Researcher: The target is an archaeal type II toxin-antitoxin mRNA interferase toxin of the RelE/StbE family, possibly just one domain: MSYTARLSKSFIKSVKVFPKDVKERIAESVKEILSNPYSGVQLVGGLKGFWKKRIGKYRIVYEIDEDNKLVLFLDVGLRSKIYSRMKR

The starting nanobody, numbered sequentially along its chain, is: QVQLVESGGGSVQAGGSLRLSCAASGNTSSIQMMGWFRQAPGKEREGVAALYILFGTAYYADSVKGRFTVSLDNAKNTVYLQMNSLKPEDTALYYCAAGDDIKDLSTIDAESFSYWGQGTQVTVSA

The predicted pose of the binder on its target:
Amino acid sequence: MSYTARLSKSFIKSVKVFPKDVKERIAESVKEILSNPYSGVQLVGGLKGFWKKRIGKYRIVYEIDEDNKLVLFLDVGLRSKIYSRMKR
Amino acid sequence: QVQLVESGGGSVQAGGSLRLSCAASGNTSSIQMMGWFRQAPGKEREGVAALYILFGTAYYADSVKGRFTVSLDNAKNTVYLQMNSLKPEDTALYYCAAGDDIKDLSTIDAESFSYWGQGTQVTVSA
Repeated sequence: MSYTARLSKSFIKSVKVFPKDVKERIAESVKEILSNPYSGVQLVGGLKGFWKKRIGKYRIVYEIDEDNKLVLFLDVGLRSKIYSRMKR
Repeated sequence: QVQLVESGGGSVQAGGSLRLSCAASGNTSSIQMMGWFRQAPGKEREGVAALYILFGTAYYADSVKGRFTVSLDNAKNTVYLQMNSLKPEDTALYYCAAGDDIKDLSTIDAESFSYWGQGTQVTVSA
């Protein structure tokens, strides 16, 4: 049983500005996450409850809604910037 | 609320090529996936190719990898299926499909798609 993705406005906006090759790598990571959301890494501290997956220098951040079999994709971007954007 | 219209089907000899088109109209802004399915007489419908609209990335059934290419024309809301090196076993009624949600396309399941065209026939003779 596979999961369904819910894409936040931030995630969509971030994806749209990436080059094609980066979009392709993000799409593969989304596919991997949908097949097994728990393969990522849980975040701690002020971001507890969120998950991440590495794509080179980029990170995808997401939440898992197990009851509804949903993965909520919250943002994607450079490691150095993505966590400060999410704390807002 | 979404209408899908296929075209480009026809008859070709084995080894030939065809290009199918699927034009989407209506409330297309919610569409996140588009794909192609096929059904030969007496067989179950099977996924052929699909893509995530946002990423422009495509996924294929193993039986067509390297021979078929799916692509998107965002300006025309049209998805294409370029079919090369056609074989008699590719003979089928081909359907365009679209979905509002992003789902895992590893197996291209029909249940993942909400909107369907009426189909276009592809016949490949030996």

Modeller: All the structures and binding effects here come from computation, not from measurement.

Researcher: The first candidate changes the binder's Met34 to Phe in CDR1 and Ser106 to Asn in CDR3. Met34 has no steady target contact, and Ser106 grazes the target's Lys31. Does it bind more tightly?

Modeller: Yes, it is predicted to bind far more tightly, and it becomes the template for further replacements. Asn106 lies against Lys31 and hydrogen-bonds to its backbone and to the target's Ser35, plausibly because an amide offers more bonding options than a short hydroxyl. The pose shifts too: the binder's Leu105 settles onto target Ala27 and Lys31, its Asp101 leaves target Thr4, and a backbone hydrogen bond to target Ala5 passes from its Ile102 to its Lys103. Phe34 makes no steady contact, but either replacement could contribute.

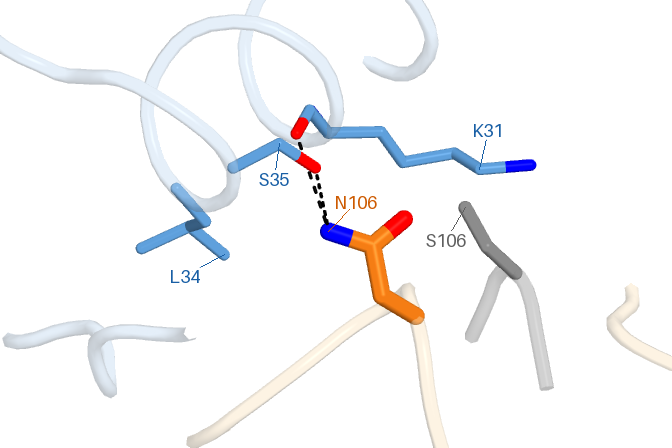
Ser106 to Asn near Lys31, Leu34 and Ser35, with the old side chain gray, the new one orange and target residues blue. In every panel, a dashed line is a polar contact in that particular model; some don't hold up in repeat predictions, and the text doesn't count them.

Researcher: The binder's Thr57, in CDR2, rests on the target's Glu24, and Leu105 on its Ala27 and Lys31. Do Thr57 to Ser and Leu105 to Arg improve binding?

Modeller: No, they make predicted binding much worse, with no reliable pose. Serine gives up a methyl group, and arginine puts positive charge beside Lys31; either might be responsible.

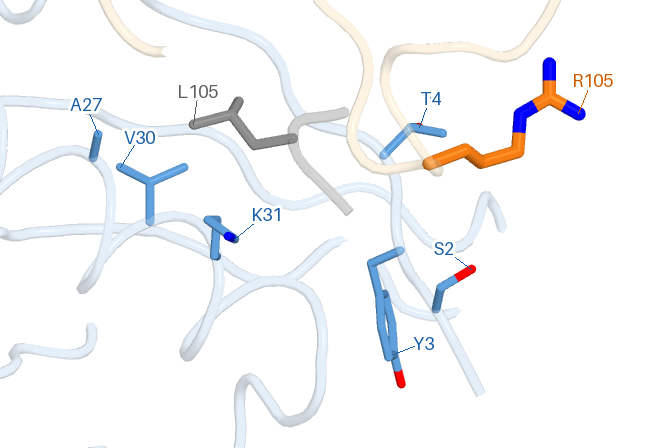
Leu105 to Arg, overlaid on the template's pose, near target Ala27, Val30 and Lys31.

Researcher: Ser112, in the binder's CDR3, has no lasting target contact. After Ser112 to Tyr, how well does it bind?

Modeller: Better than before, by prediction, so this is the new template. Tyr112 just reaches Thr4 on a target strand. The larger ring may extend the interface, though so light a touch is only a partial explanation.

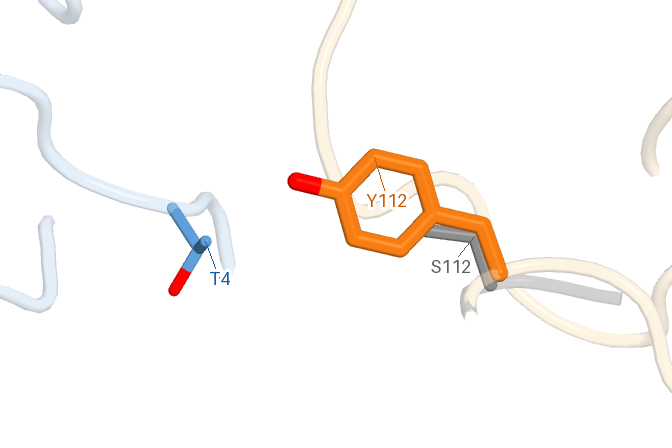
Ser112 to Tyr beside target Thr4.

Researcher: Are Leu105 to Met and Glu111 to Ser bad news for binding? Leu105 now covers the target's Ala27, Val30 and Lys31, while Glu111 has no steady partner.

Modeller: Yes, predicted binding suffers badly, and the template stays. Met105 keeps those contacts and adds target Leu34; Ser111 has none. The binder's Lys103 gains contact with target Thr4 and its Asp104 hydrogen-bonds to target Ser2, but Asn106 stops leaning on Lys31. The contacts don't explain so large a drop.

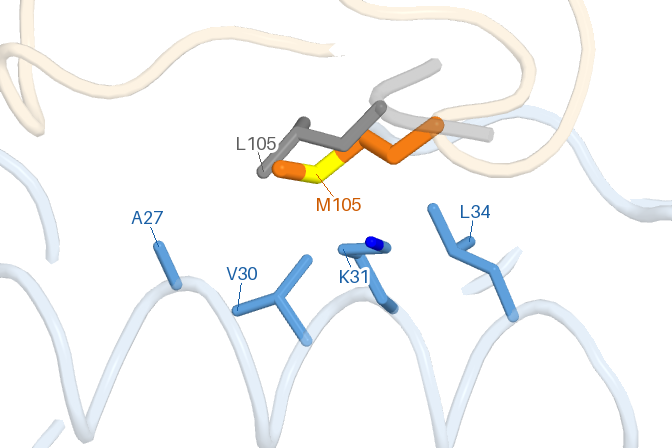
Leu105 to Met among target Ala27, Val30, Lys31 and Leu34.

Researcher: The binder's Leu54, in CDR2, sits on Ile12, Val15 and Lys16 of a target helix, and Thr57 on Glu24. With Leu54 to Lys and Thr57 to Ser, is binding tighter?

Modeller: No, it is expected to be far weaker, and the pose is uncertain. Lysine would bring charge to a greasy patch beside the target's own Lys16, though Ser57 may share the blame.

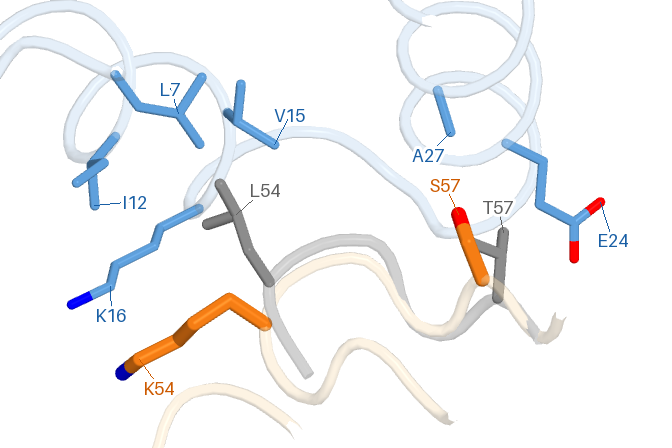
Leu54 to Lys and Thr57 to Ser, overlaid on the template's pose, near target Ile12, Val15, Lys16 and Glu24.

Researcher: The binder's Phe55 nestles against target Phe11, Val15 and Ala27, and its Ile102 against Leu7. Do Phe55 to Trp and Ile102 to Trp improve binding?

Modeller: No, the prediction is much worse, without a dependable placement. Both positions stay hydrophobic, so bulk is the likelier problem, at one site or both.

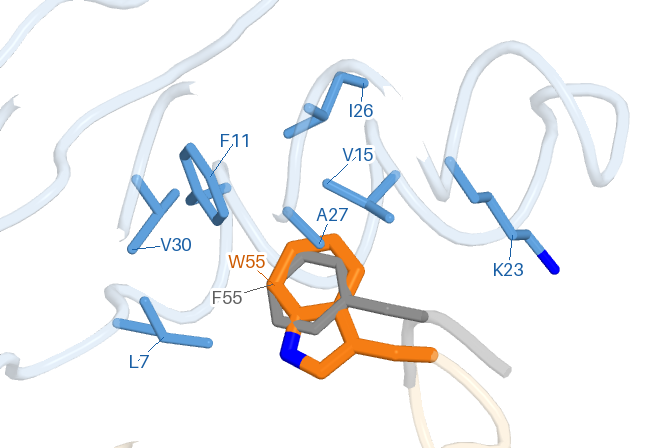
Phe55 to Trp near target Phe11, Val15, Ile26 and Ala27.

Researcher: How well does it bind after Leu54 to Val alone, where leucine spans the target's Ile12, Val15 and Lys16?

Modeller: Less well than the template, as modelled. Val54 keeps Ile12 and Val15 but loses Lys16. Elsewhere, Phe55 picks up target Leu7, and Asn106 loses its hydrogen bond to Ser35. Valine is one carbon shorter, which suggests that this patch needs reach as well as hydrophobicity.

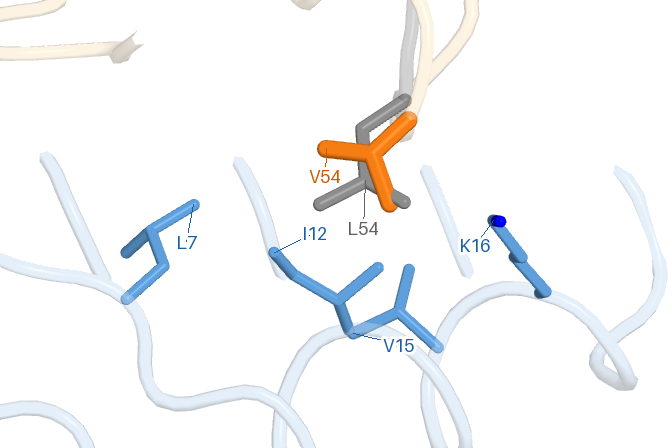
Leu54 to Val near target Ile12, Val15 and Lys16.

Researcher: Are Phe55 to Thr and Asn106 to Gln bad news? Phe55 contacts the target's Phe11, Val15 and Ala27, and Asn106 hydrogen-bonds to its Lys31 backbone and Ser35.

Modeller: Yes, computed binding falls steeply, and no clear pose emerges. Threonine probably leaves the ring's space underfilled, while glutamine's extra carbon could carry the amide past its partners. Their effects can't be separated.

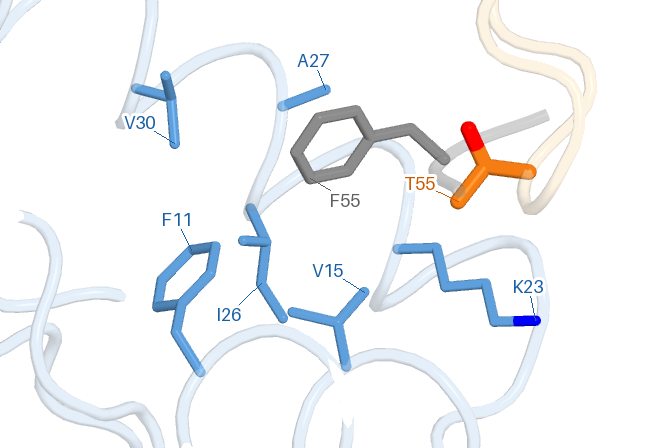
Phe55 to Thr, overlaid on the template's pose, near target Phe11, Val15 and Ala27.

Researcher: Take Phe55 to Asn, at that same hydrophobic site, with Lys103 to Leu, where the binder's backbone bonds to target Ala5. Does that bind more tightly?

Modeller: No, predicted binding is far weaker, with no trustworthy pose. A small polar amide seems a poor match for the nonpolar surface between the target's helices. Leucine could in principle keep the backbone bond, but might alter the loop.

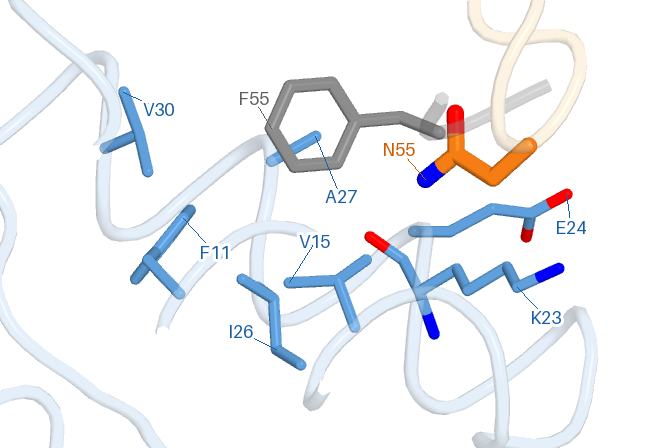
Phe55 to Asn, overlaid on the template's pose, near target Phe11, Val15 and Ala27.

Researcher: Do Thr57 to His and Leu105 to Trp improve binding? The old residues touch the target's Glu24 and its Ala27, Val30 and Lys31, respectively.

Modeller: No, they make modelled binding much worse and leave the pose unresolved. Both put a ring where a smaller side chain lies against the same target helix, so crowding is plausible.

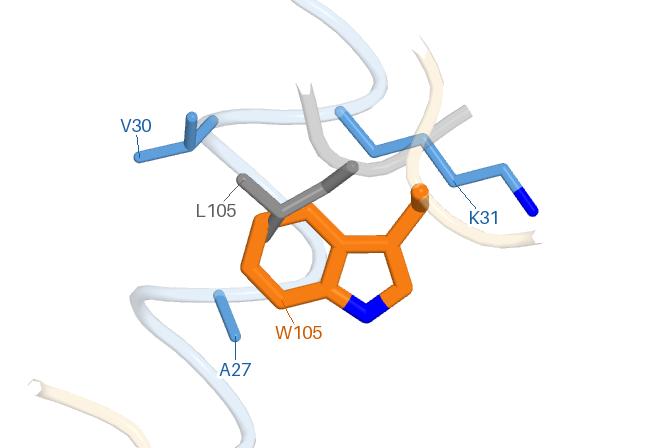
Leu105 to Trp near target Ala27, Val30 and Lys31.

Researcher: The binder's Asp104 only brushes target Tyr3 and Leu34, while Phe55 sits on Phe11, Val15 and Ala27. After Phe55 to Gln and Asp104 to Ala, how well does it bind?

Modeller: Far less well, by prediction, and no convincing complex forms. Losing the hydrophobic ring is the more obvious suspect, although Asp104 could help shape CDR3.

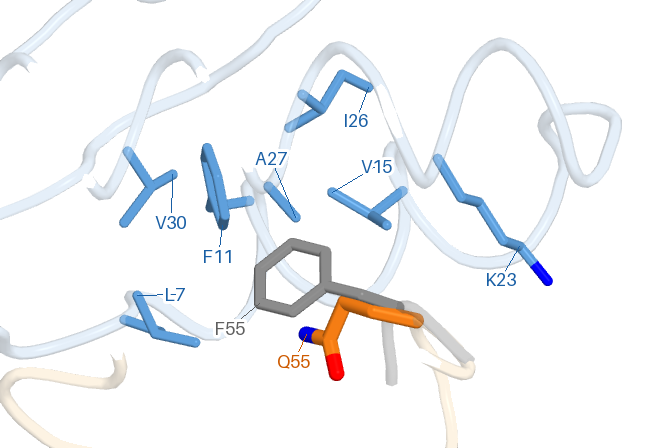
Phe55 to Gln, overlaid on the template's pose, near target Phe11, Val15 and Ala27.

Researcher: Are Lys103 to Tyr and Leu105 to Met bad news? Lys103 makes the backbone bond to target Ala5, and Leu105 meets Ala27, Val30 and Lys31.

Modeller: Yes, expected binding suffers greatly. Tyr103 lies on target Thr4, but the Ala5 bond is gone. Met105 keeps Val30 and Lys31 and loses Ala27, while the binder's Leu54 gains target Phe11. Side-chain replacements can apparently cost a backbone bond, perhaps by moving the loop.

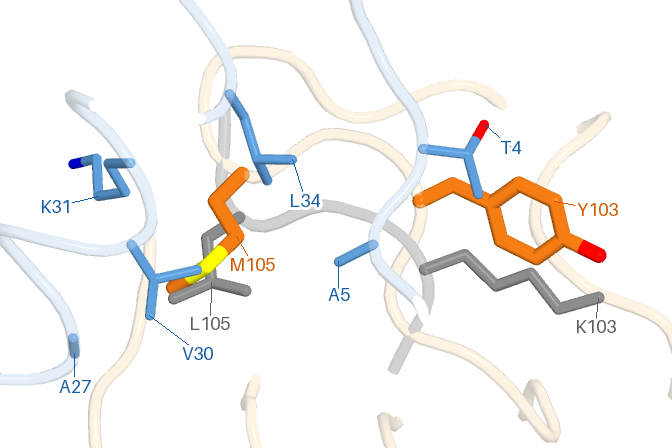
Lys103 to Tyr and Leu105 to Met near target Thr4, Ala5, Ala27, Val30 and Lys31.

Researcher: Leu54 touches the target's Ile12, Val15 and Lys16, and Leu105 its Ala27, Val30 and Lys31. With Leu54 to Phe and Leu105 to Val, is binding tighter?

Modeller: No, it is computed to be far weaker, with no settled pose. Both remain nonpolar, so shape probably matters: the ring may be too broad, the valine too short, or both.

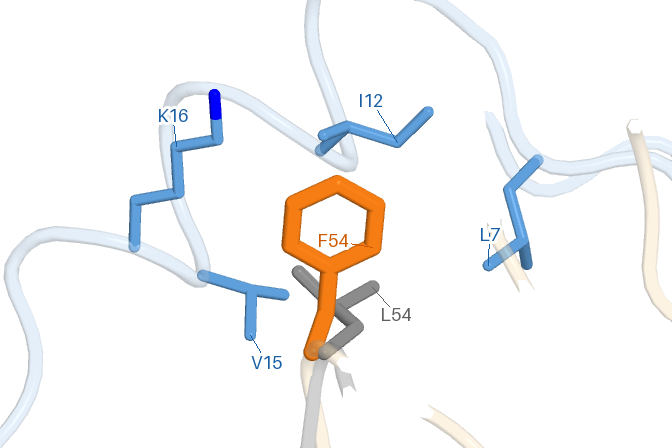
Leu54 to Phe near target Ile12, Val15 and Lys16.

Researcher: Does Thr57 to Asn by itself, at the contact with target Glu24, improve binding?

Modeller: No, it makes predicted binding worse. Asn57 loses Glu24 and only skims target Ala27. Threonine's compact, branched shape seems to suit this spot, and another polar group doesn't substitute for it.

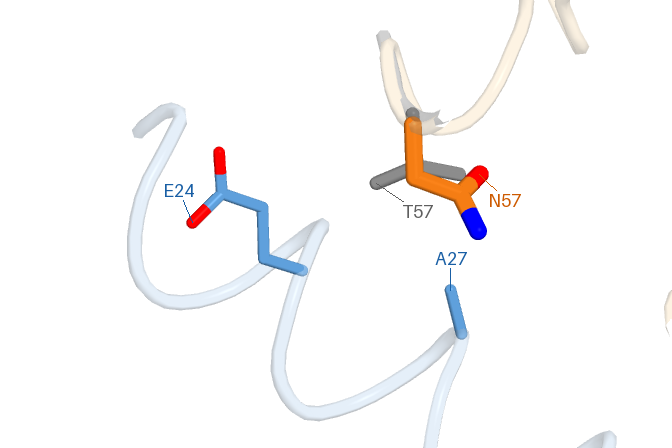
Thr57 to Asn near target Glu24 and Ala27.

Researcher: Back to the two leucines, one on target Ile12, Val15 and Lys16, the other on Ala27, Val30 and Lys31. How well does it bind after Leu54 to Ile and Leu105 to Asp?

Modeller: Much less well, as modelled, and its placement is unreliable. Aspartate would put charge against nonpolar Ala27 and Val30, which may outweigh any attraction to Lys31. Isoleucine's different branching could also matter.

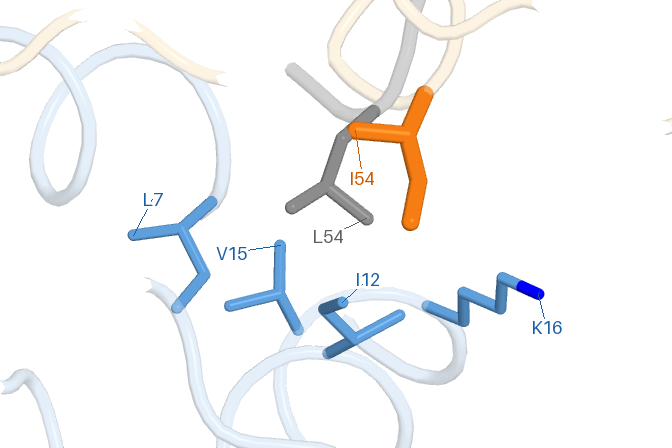
Leu54 to Ile, overlaid on the template's pose, near target Ile12, Val15 and Lys16.

Researcher: Are Met33 to Val in CDR1 and Gly99 to Ala in CDR3 bad news? Neither binder residue contacts the target steadily.

Modeller: No, good news: predicted binding rises, and this becomes the template. Neither new residue has a steady target contact, so the contacts offer no explanation. Alanine is less flexible than glycine and valine is more compact than methionine, so either might steady the loops.

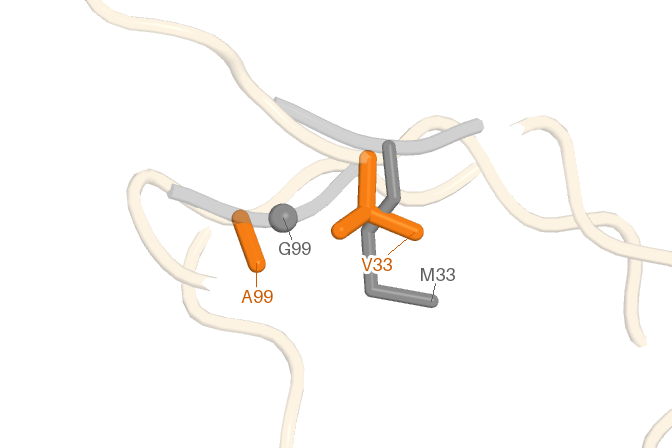
Met33 to Val and Gly99 to Ala, with no target residue close enough to draw.

Researcher: Leu54 lies on the target's Ile12, Val15 and Lys16, and Phe55 now on its Phe11, Val15, Ile26 and Ala27. With Leu54 to Ser and Phe55 to Tyr, is binding tighter?

Modeller: No, it is predicted to be far weaker, without a credible pose. Serine removes most of a hydrophobic side chain, and tyrosine may bury a hydroxyl that has no partner.

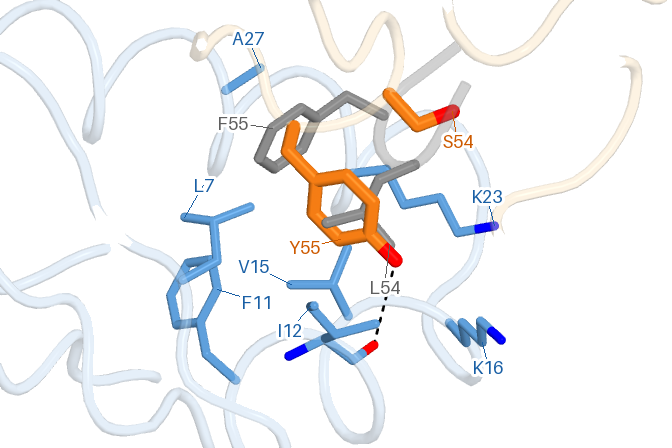
Leu54 to Ser and Phe55 to Tyr near target Phe11, Ile12, Val15, Lys16 and Ala27.

Researcher: Which design is best overall?

Modeller: The one carrying Met33 to Val, Met34 to Phe, Gly99 to Ala, Ser106 to Asn and Ser112 to Tyr. It is predicted to bind far better than the start, with a confidently modelled interface: QVQLVESGGGSVQAGGSLRLSCAASGNTSSIQVFGWFRQAPGKEREGVAALYILFGTAYYADSVKGRFTVSLDNAKNTVYLQMNSLKPEDTALYYCAAADDIKDLNTIDAEYFSYWGQGTQVTVSA

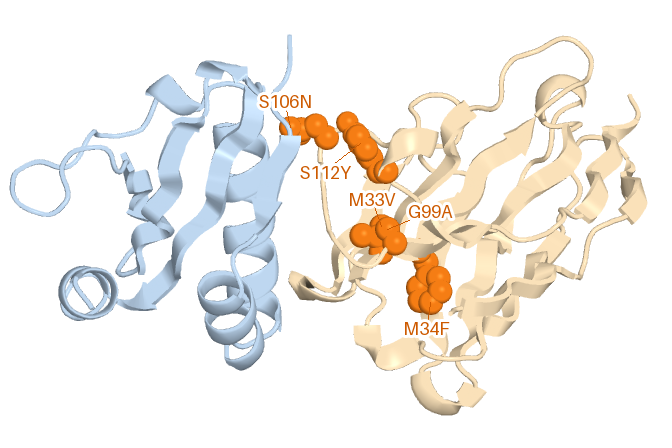
The whole final complex, with the target pale blue, the binder pale orange and side chains that differ from the start as orange spheres.

Researcher: What does this target want from a binder?

Modeller: The predictions favor closely fitted hydrophobic side chains on its helices: the binder's Leu54 on target Ile12, Val15 and Lys16, Phe55 on Phe11, Val15, Ile26 and Ala27, and Leu105 on Ala27, Val30 and Lys31. Beside these, they favor compact Thr57 against target Glu24 and Asn106's short amide bonding to the Lys31 backbone and Ser35. Along the target's strand, the binder's Ile102 covers Leu7, Lys103 bonds backbone to backbone with Ala5, and Tyr112's ring rests on Thr4.

They disfavor charged, polar, bulkier or shorter replacements at binder positions 54, 55 and 105, and even methionine at 105. Most of those came in pairs, so only Val54 and, nearby, Asn57 are shown to lower predicted binding alone. The computed gains come from keeping that hydrophobic core while changing residues at its rim or behind it.